Antibody variants against an Actinomycetes acylphosphatase

Target, acylphosphatase from Actinomycetes: MQRLTAWVHGRVQGVGFRWWTRSRALELGLVGYASNQPDGRVLVVAEGPHESLTALLAALRSSDTPGRVDLVVESFEAARGGLTGFVER

Starting antibody Fv, numbered sequentially along each chain: VH: EVQLVESGGGLVQPGRSLRLSCAASGFTFSNHQMNWVRQAPGKGLEWVSGILYFTGLKSYADSVQGRFTISRDNGKNSLYLQMNSLRAEDTALYFCAKRSNLDRGIFSLDVWGQGTMVTVSS VL: QSELTQPRSVSGSPGQSVTISCTGSSSNIGGGVEVHWYQQHPGKAPKLLISGNDERPSGVPDRFSGSKSGNTASLTISGLQAEDEADYYCQSRERLSRKLVFGTGTDVTVL

Every structure and binding outcome described here comes from computation, not from measurement.

Step 1. Light-chain L96Q+R98F changes two CDR-L3 residues. Leu96 lies against target Met1, Val31 and Gly48, while Arg98 touches target Leu28 and forms a salt bridge with Glu51. Following these mutations, predicted binding is greatly reduced, and the starting design remains the reference for comparison. The variant cannot be reliably placed on the target. Losing either the nonpolar contact or the charge pair could be responsible.

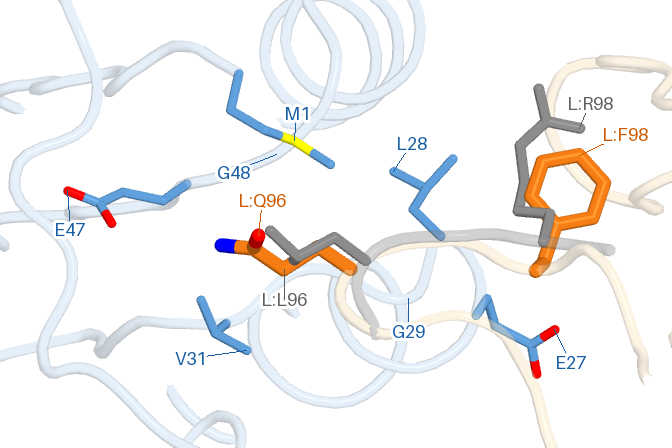
Light-chain L96Q+R98F, with old side chains in gray, new ones in orange, and target residues including Met1, Leu28, Val31 and Gly48 in blue. Throughout, dashed lines are the polar contacts of just the one model drawn; the discussion ignores those that don't recur across predictions.

Step 2. Heavy-chain S100G removes a CDR-H3 side chain that has no persistent target contact. Once it is made, the modelled interaction is greatly strengthened, and this variant becomes the reference. Gly100 makes no lasting contact either, but other heavy-chain contacts shift. Gln33 gains a hydrogen bond to the backbone of target Glu27, Leu52 meets that same glutamate, and Leu57 reaches target Ala55. Arg99 loses its bond to the Glu27 backbone, Ile106 its contact with Glu27, and Asp103 its salt bridge to target Arg22. Glycine's conformational freedom may let the loop settle more favorably.

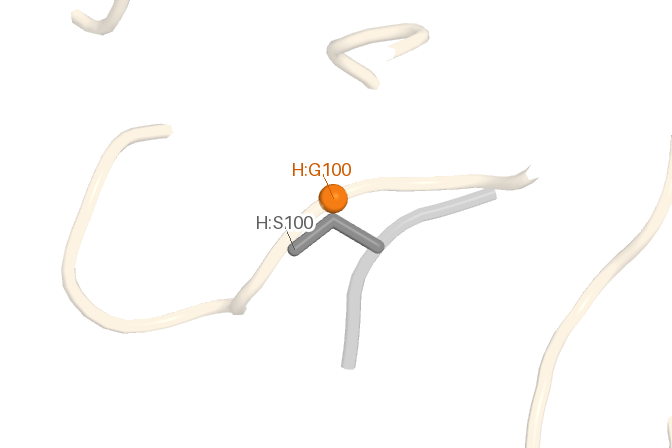
Heavy-chain S100G, with no target residue near enough to be drawn.

Step 3. Heavy-chain F107R + light-chain R93Y alters two residues near target Gly29, which Phe107 rests against and Arg93 only grazes. If you make both mutations, predicted binding goes down, so the reference is kept. Arg107 hydrogen-bonds to the target Glu27 backbone and Tyr93 covers Gly29, but heavy-chain Gln33 loses its bonds to Glu27, and light-chain Leu96 leaves target Val31. The new contacts seem not to repay those displaced, though neither mutation can be blamed alone.

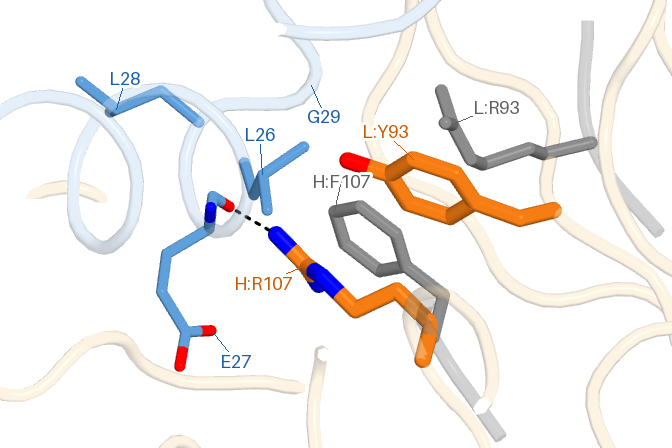
Heavy-chain F107R + light-chain R93Y beside target Leu26, Glu27, Leu28 and Gly29.

Step 4. Heavy-chain F107Y adds a hydroxyl to the CDR-H3 ring that lies on target Gly29. Relative to the reference, it makes the predicted interaction weaker and is set aside. Tyr107 contacts target Glu27 and Gly29 and hydrogen-bonds to the backbone of both and of Leu26, yet heavy-chain Gln33 again loses its backbone bond. A polar group at position 107 may compete with Gln33 for this stretch of main chain.

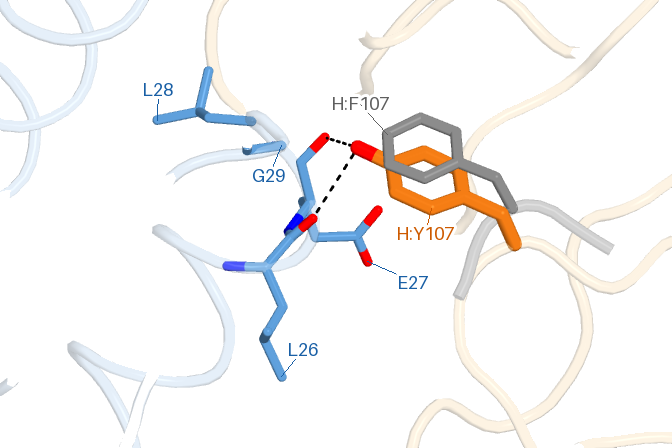
Heavy-chain F107Y with target residues Leu26 through Gly29.

Step 5. Heavy-chain L52Y replaces a CDR-H2 leucine that sits against the target's helical residues Glu27 and Leu28. Following this mutation, computed binding is sharply reduced, and Leu52 stays. No dependable model of the complex emerges. The longer, rigid ring may not fit the space that leucine fills.

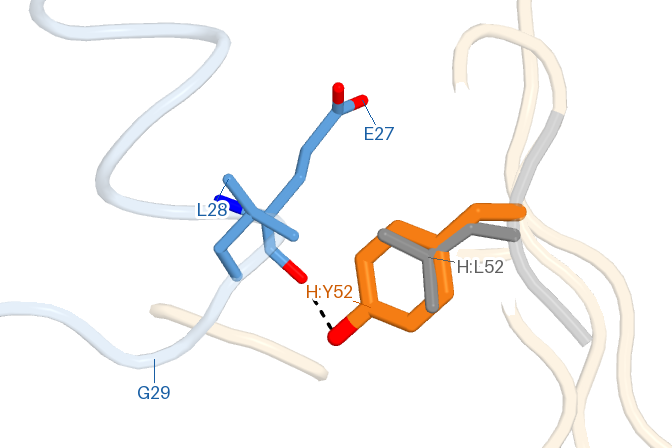
Heavy-chain L52Y near target Glu27, Leu28 and Gly29.

Step 6. Heavy-chain I106A + light-chain D54S shortens a CDR-H3 residue touching target Leu26 and removes a CDR-L2 charge that has no stable target contact. Once both are made, the predicted interaction is strengthened, and the pair enters the reference. Ala106 still touches Leu26, and Ser54 finds no regular partner. Heavy-chain Tyr53 now leans on target Arg24, and heavy-chain Asp103 regains its salt bridge with target Arg22. Less bulk at position 106 may ease the fit, but the two contributions cannot be separated.

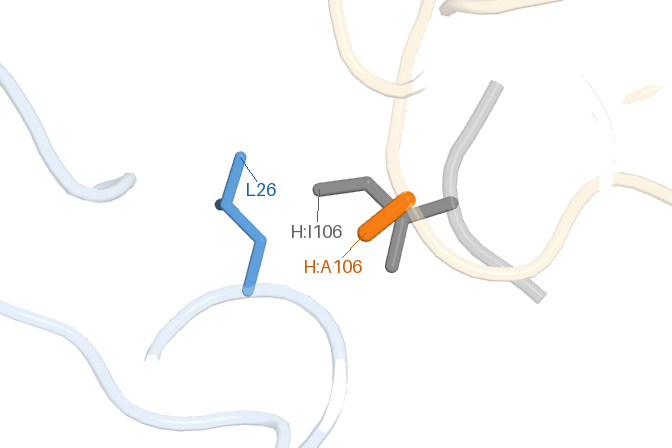
Heavy-chain I106A next to target Leu26.

Step 7. Heavy-chain R99N replaces a CDR-H3 arginine that lies along target Glu27 and pairs with its charge. If you make this mutation, predicted binding goes up, and the variant becomes the reference. Asn99 has no consistent target contact. Heavy-chain Gln33 keeps only its backbone bond to Glu27, while heavy-chain Tyr53 and Leu102 stop packing against target Arg24 and Leu26, respectively. These losses do not explain the gain; perhaps accommodating the arginine costs more than its salt bridge returns.

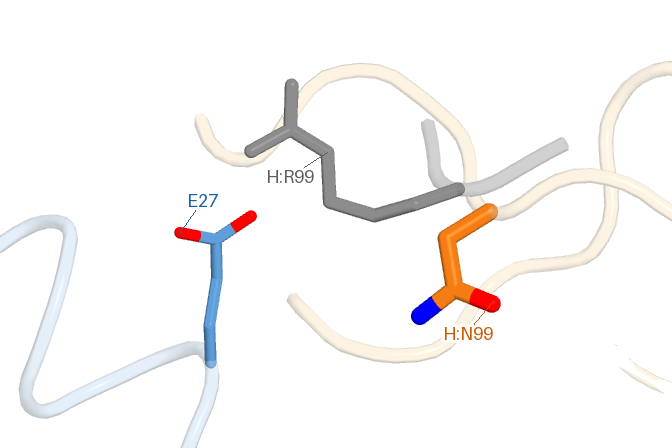
Heavy-chain R99N next to target Glu27.

Step 8. Heavy-chain Y53A + light-chain L96A trims two side chains. Tyr53 hydrogen-bonds to target Arg24 and Glu27 and rests on the latter, while Leu96 covers target Met1, Val31 and Gly48. Relative to the reference, the pair makes the modelled interaction much weaker and is not kept. Ala53 bonds to Glu27 through its own backbone, Ala96 merely brushes target Met1 and Pro49, and heavy-chain Gln33 loses its bond to the target backbone. Lost packing at either site, or both, is the likely cause.

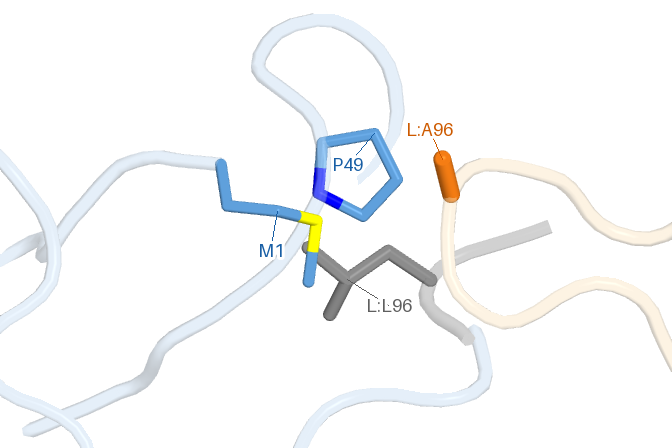
Light-chain L96A near target Met1 and Pro49, with the old binder superimposed on the new pose.

Step 9. Heavy-chain L52R puts a long, charged side chain in place of the leucine that now contacts target Leu28. Following this mutation, predicted binding is greatly reduced, and the reference stands. The variant's position on the target is uncertain. Arginine probably suits this compact, nonpolar contact poorly, despite the nearby target Glu27.

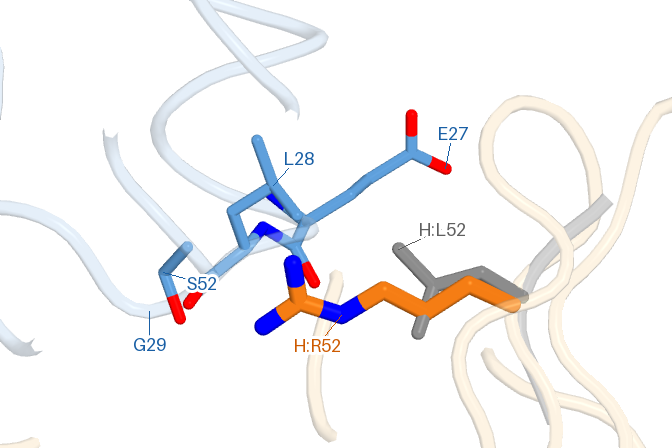
Heavy-chain L52R, superimposed on the earlier design's pose, near target Glu27, Leu28, Gly29 and Ser52.

Step 10. Heavy-chain Q33R changes the CDR-H1 glutamine that hydrogen-bonds to the target Glu27 backbone. Once it is made, the computed interaction is severely undermined, so Gln33 is retained. No trustworthy binding geometry is found. Arginine can also donate hydrogen bonds, but may be too long to make this one.

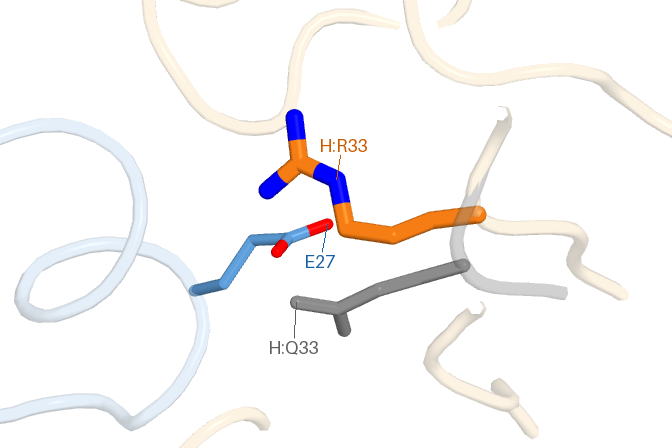
Heavy-chain Q33R beside target Glu27.

Step 11. Heavy-chain Y53N+L57Y changes two CDR-H2 residues: Tyr53, which bonds to target Arg24 and Glu27, and Leu57, which rests on the target's helical Glu51 and Ala55. If you make both, expected binding goes down steeply, and the reference is unchanged. The complex is too uncertain to assign contacts. Lost reach at position 53 and crowding at position 57 are both plausible.

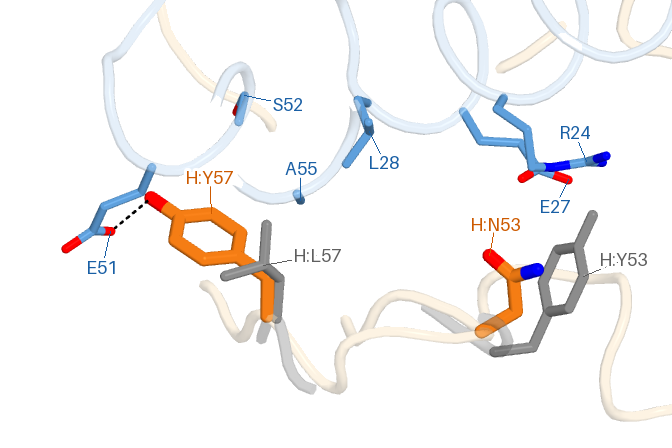
Heavy-chain Y53N+L57Y among target residues including Arg24, Glu27, Glu51 and Ala55.

Step 12. Heavy-chain F107W enlarges the ring that now lies against target Glu27 and Gly29. Relative to the reference, it makes the predicted interaction far weaker, and Phe107 stays. No reliable placement is obtained. The indole may be too bulky and, like tyrosine and arginine, brings a hydrogen-bond donor to a position that seems to prefer none.

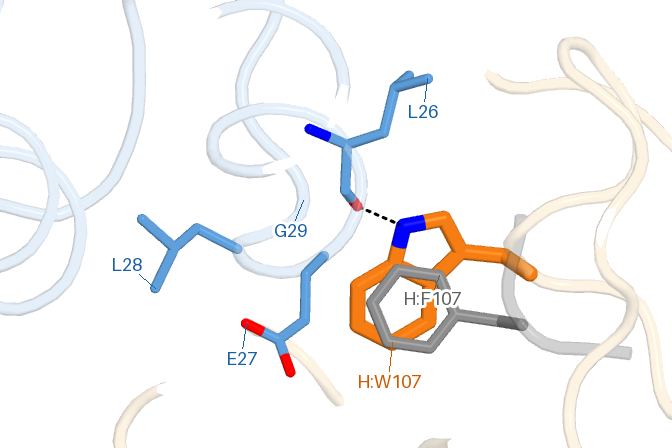
Heavy-chain F107W with target residues Leu26 through Gly29.

Step 13. Heavy-chain L52Y is now made in the current reference, where Leu52 touches target Leu28. Following this mutation, predicted binding is again greatly reduced, and the reference holds. Tyr52 contacts target Glu27 and Leu28 and hydrogen-bonds to Glu27. However, heavy-chain Phe54 leaves those residues for target Trp20, Ala59 and Ser62, and heavy-chain Leu57 loses target Ala55. The ring appears to fit only by displacing its CDR-H2 neighbors.

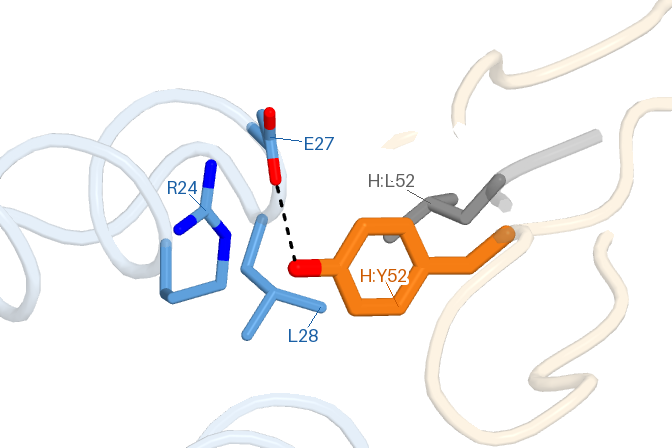
Heavy-chain L52Y near target Arg24, Glu27 and Leu28.

Step 14. Heavy-chain L57N substitutes a polar residue of similar shape for the leucine on target Glu51 and Ala55. Once it is made, the modelled interaction is severely undermined, and Leu57 is kept. The variant has no well-defined position on the target. An amide probably cannot replace leucine's nonpolar contact with this helix.

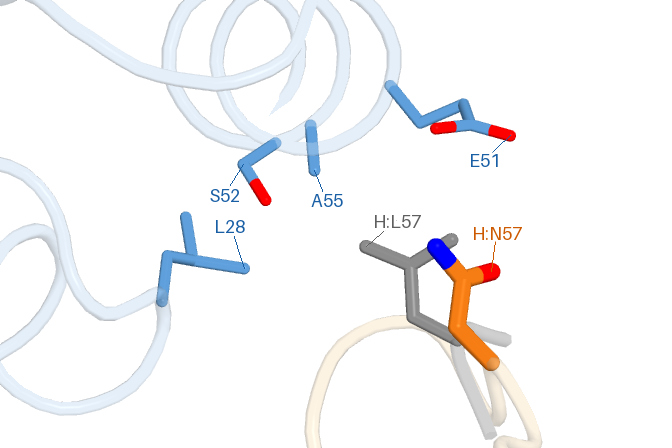
Heavy-chain L57N near target Leu28, Glu51, Ser52 and Ala55.

Step 15. Light-chain R93T shortens the CDR-L3 arginine that only skims target Gly29. If you make this mutation, predicted binding goes down sharply, and the reference remains. No credible complex is modelled. So slight a contact does not explain the loss, although Arg93 might support the shape of nearby loops.

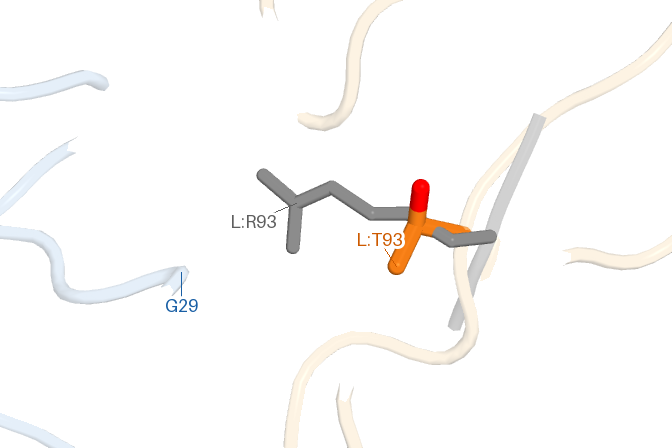
Light-chain R93T beside target Gly29.

The best design in the series is the reference from step 7, carrying heavy-chain R99N+S100G+I106A and light-chain D54S. It is predicted to bind far better than the start, and its interface is modelled with confidence.

Its sequence is: VH: EVQLVESGGGLVQPGRSLRLSCAASGFTFSNHQMNWVRQAPGKGLEWVSGILYFTGLKSYADSVQGRFTISRDNGKNSLYLQMNSLRAEDTALYFCAKNGNLDRGAFSLDVWGQGTMVTVSS VL: QSELTQPRSVSGSPGQSVTISCTGSSSNIGGGVEVHWYQQHPGKAPKLLISGNSERPSGVPDRFSGSKSGNTASLTISGLQAEDEADYYCQSRERLSRKLVFGTGTDVTVL

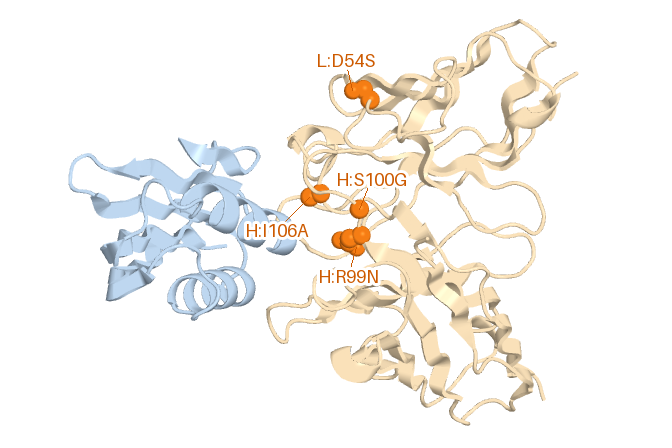
The whole final complex, with the target in pale blue, the binder in pale orange, and side chains that differ from the start as orange spheres.

The predictions favor a binder centered on target Glu27, Leu28 and Gly29. On the heavy chain, they favor glutamine at 33 to bond with the Glu27 backbone, leucine at 52 against Leu28, phenylalanine at 107 over Glu27 and Gly29, and leucine at 57 against target Glu51 and Ala55. Aromatic heavy-chain Tyr53 and Phe54 extend the contact to target Arg24. Light-chain Leu96 supplies nonpolar packing around target Val31, and light-chain Arg98 pairs with target Glu51. Support for Tyr53, Leu96 and Arg98 comes only from paired mutations, and Phe54 is untested. Light-chain Arg93 is best kept despite its marginal contact.

In heavy-chain CDR-H3, the predictions favor smaller residues at 99 and 100, and possibly at 106. They disfavor longer side chains at heavy-chain 33 and 52, an amide at 57, and added bulk or polarity at 107. Extra hydrogen bonds to the target bring no predicted benefit where they come at the cost of the Gln33 backbone bond or the packing of CDR-H2.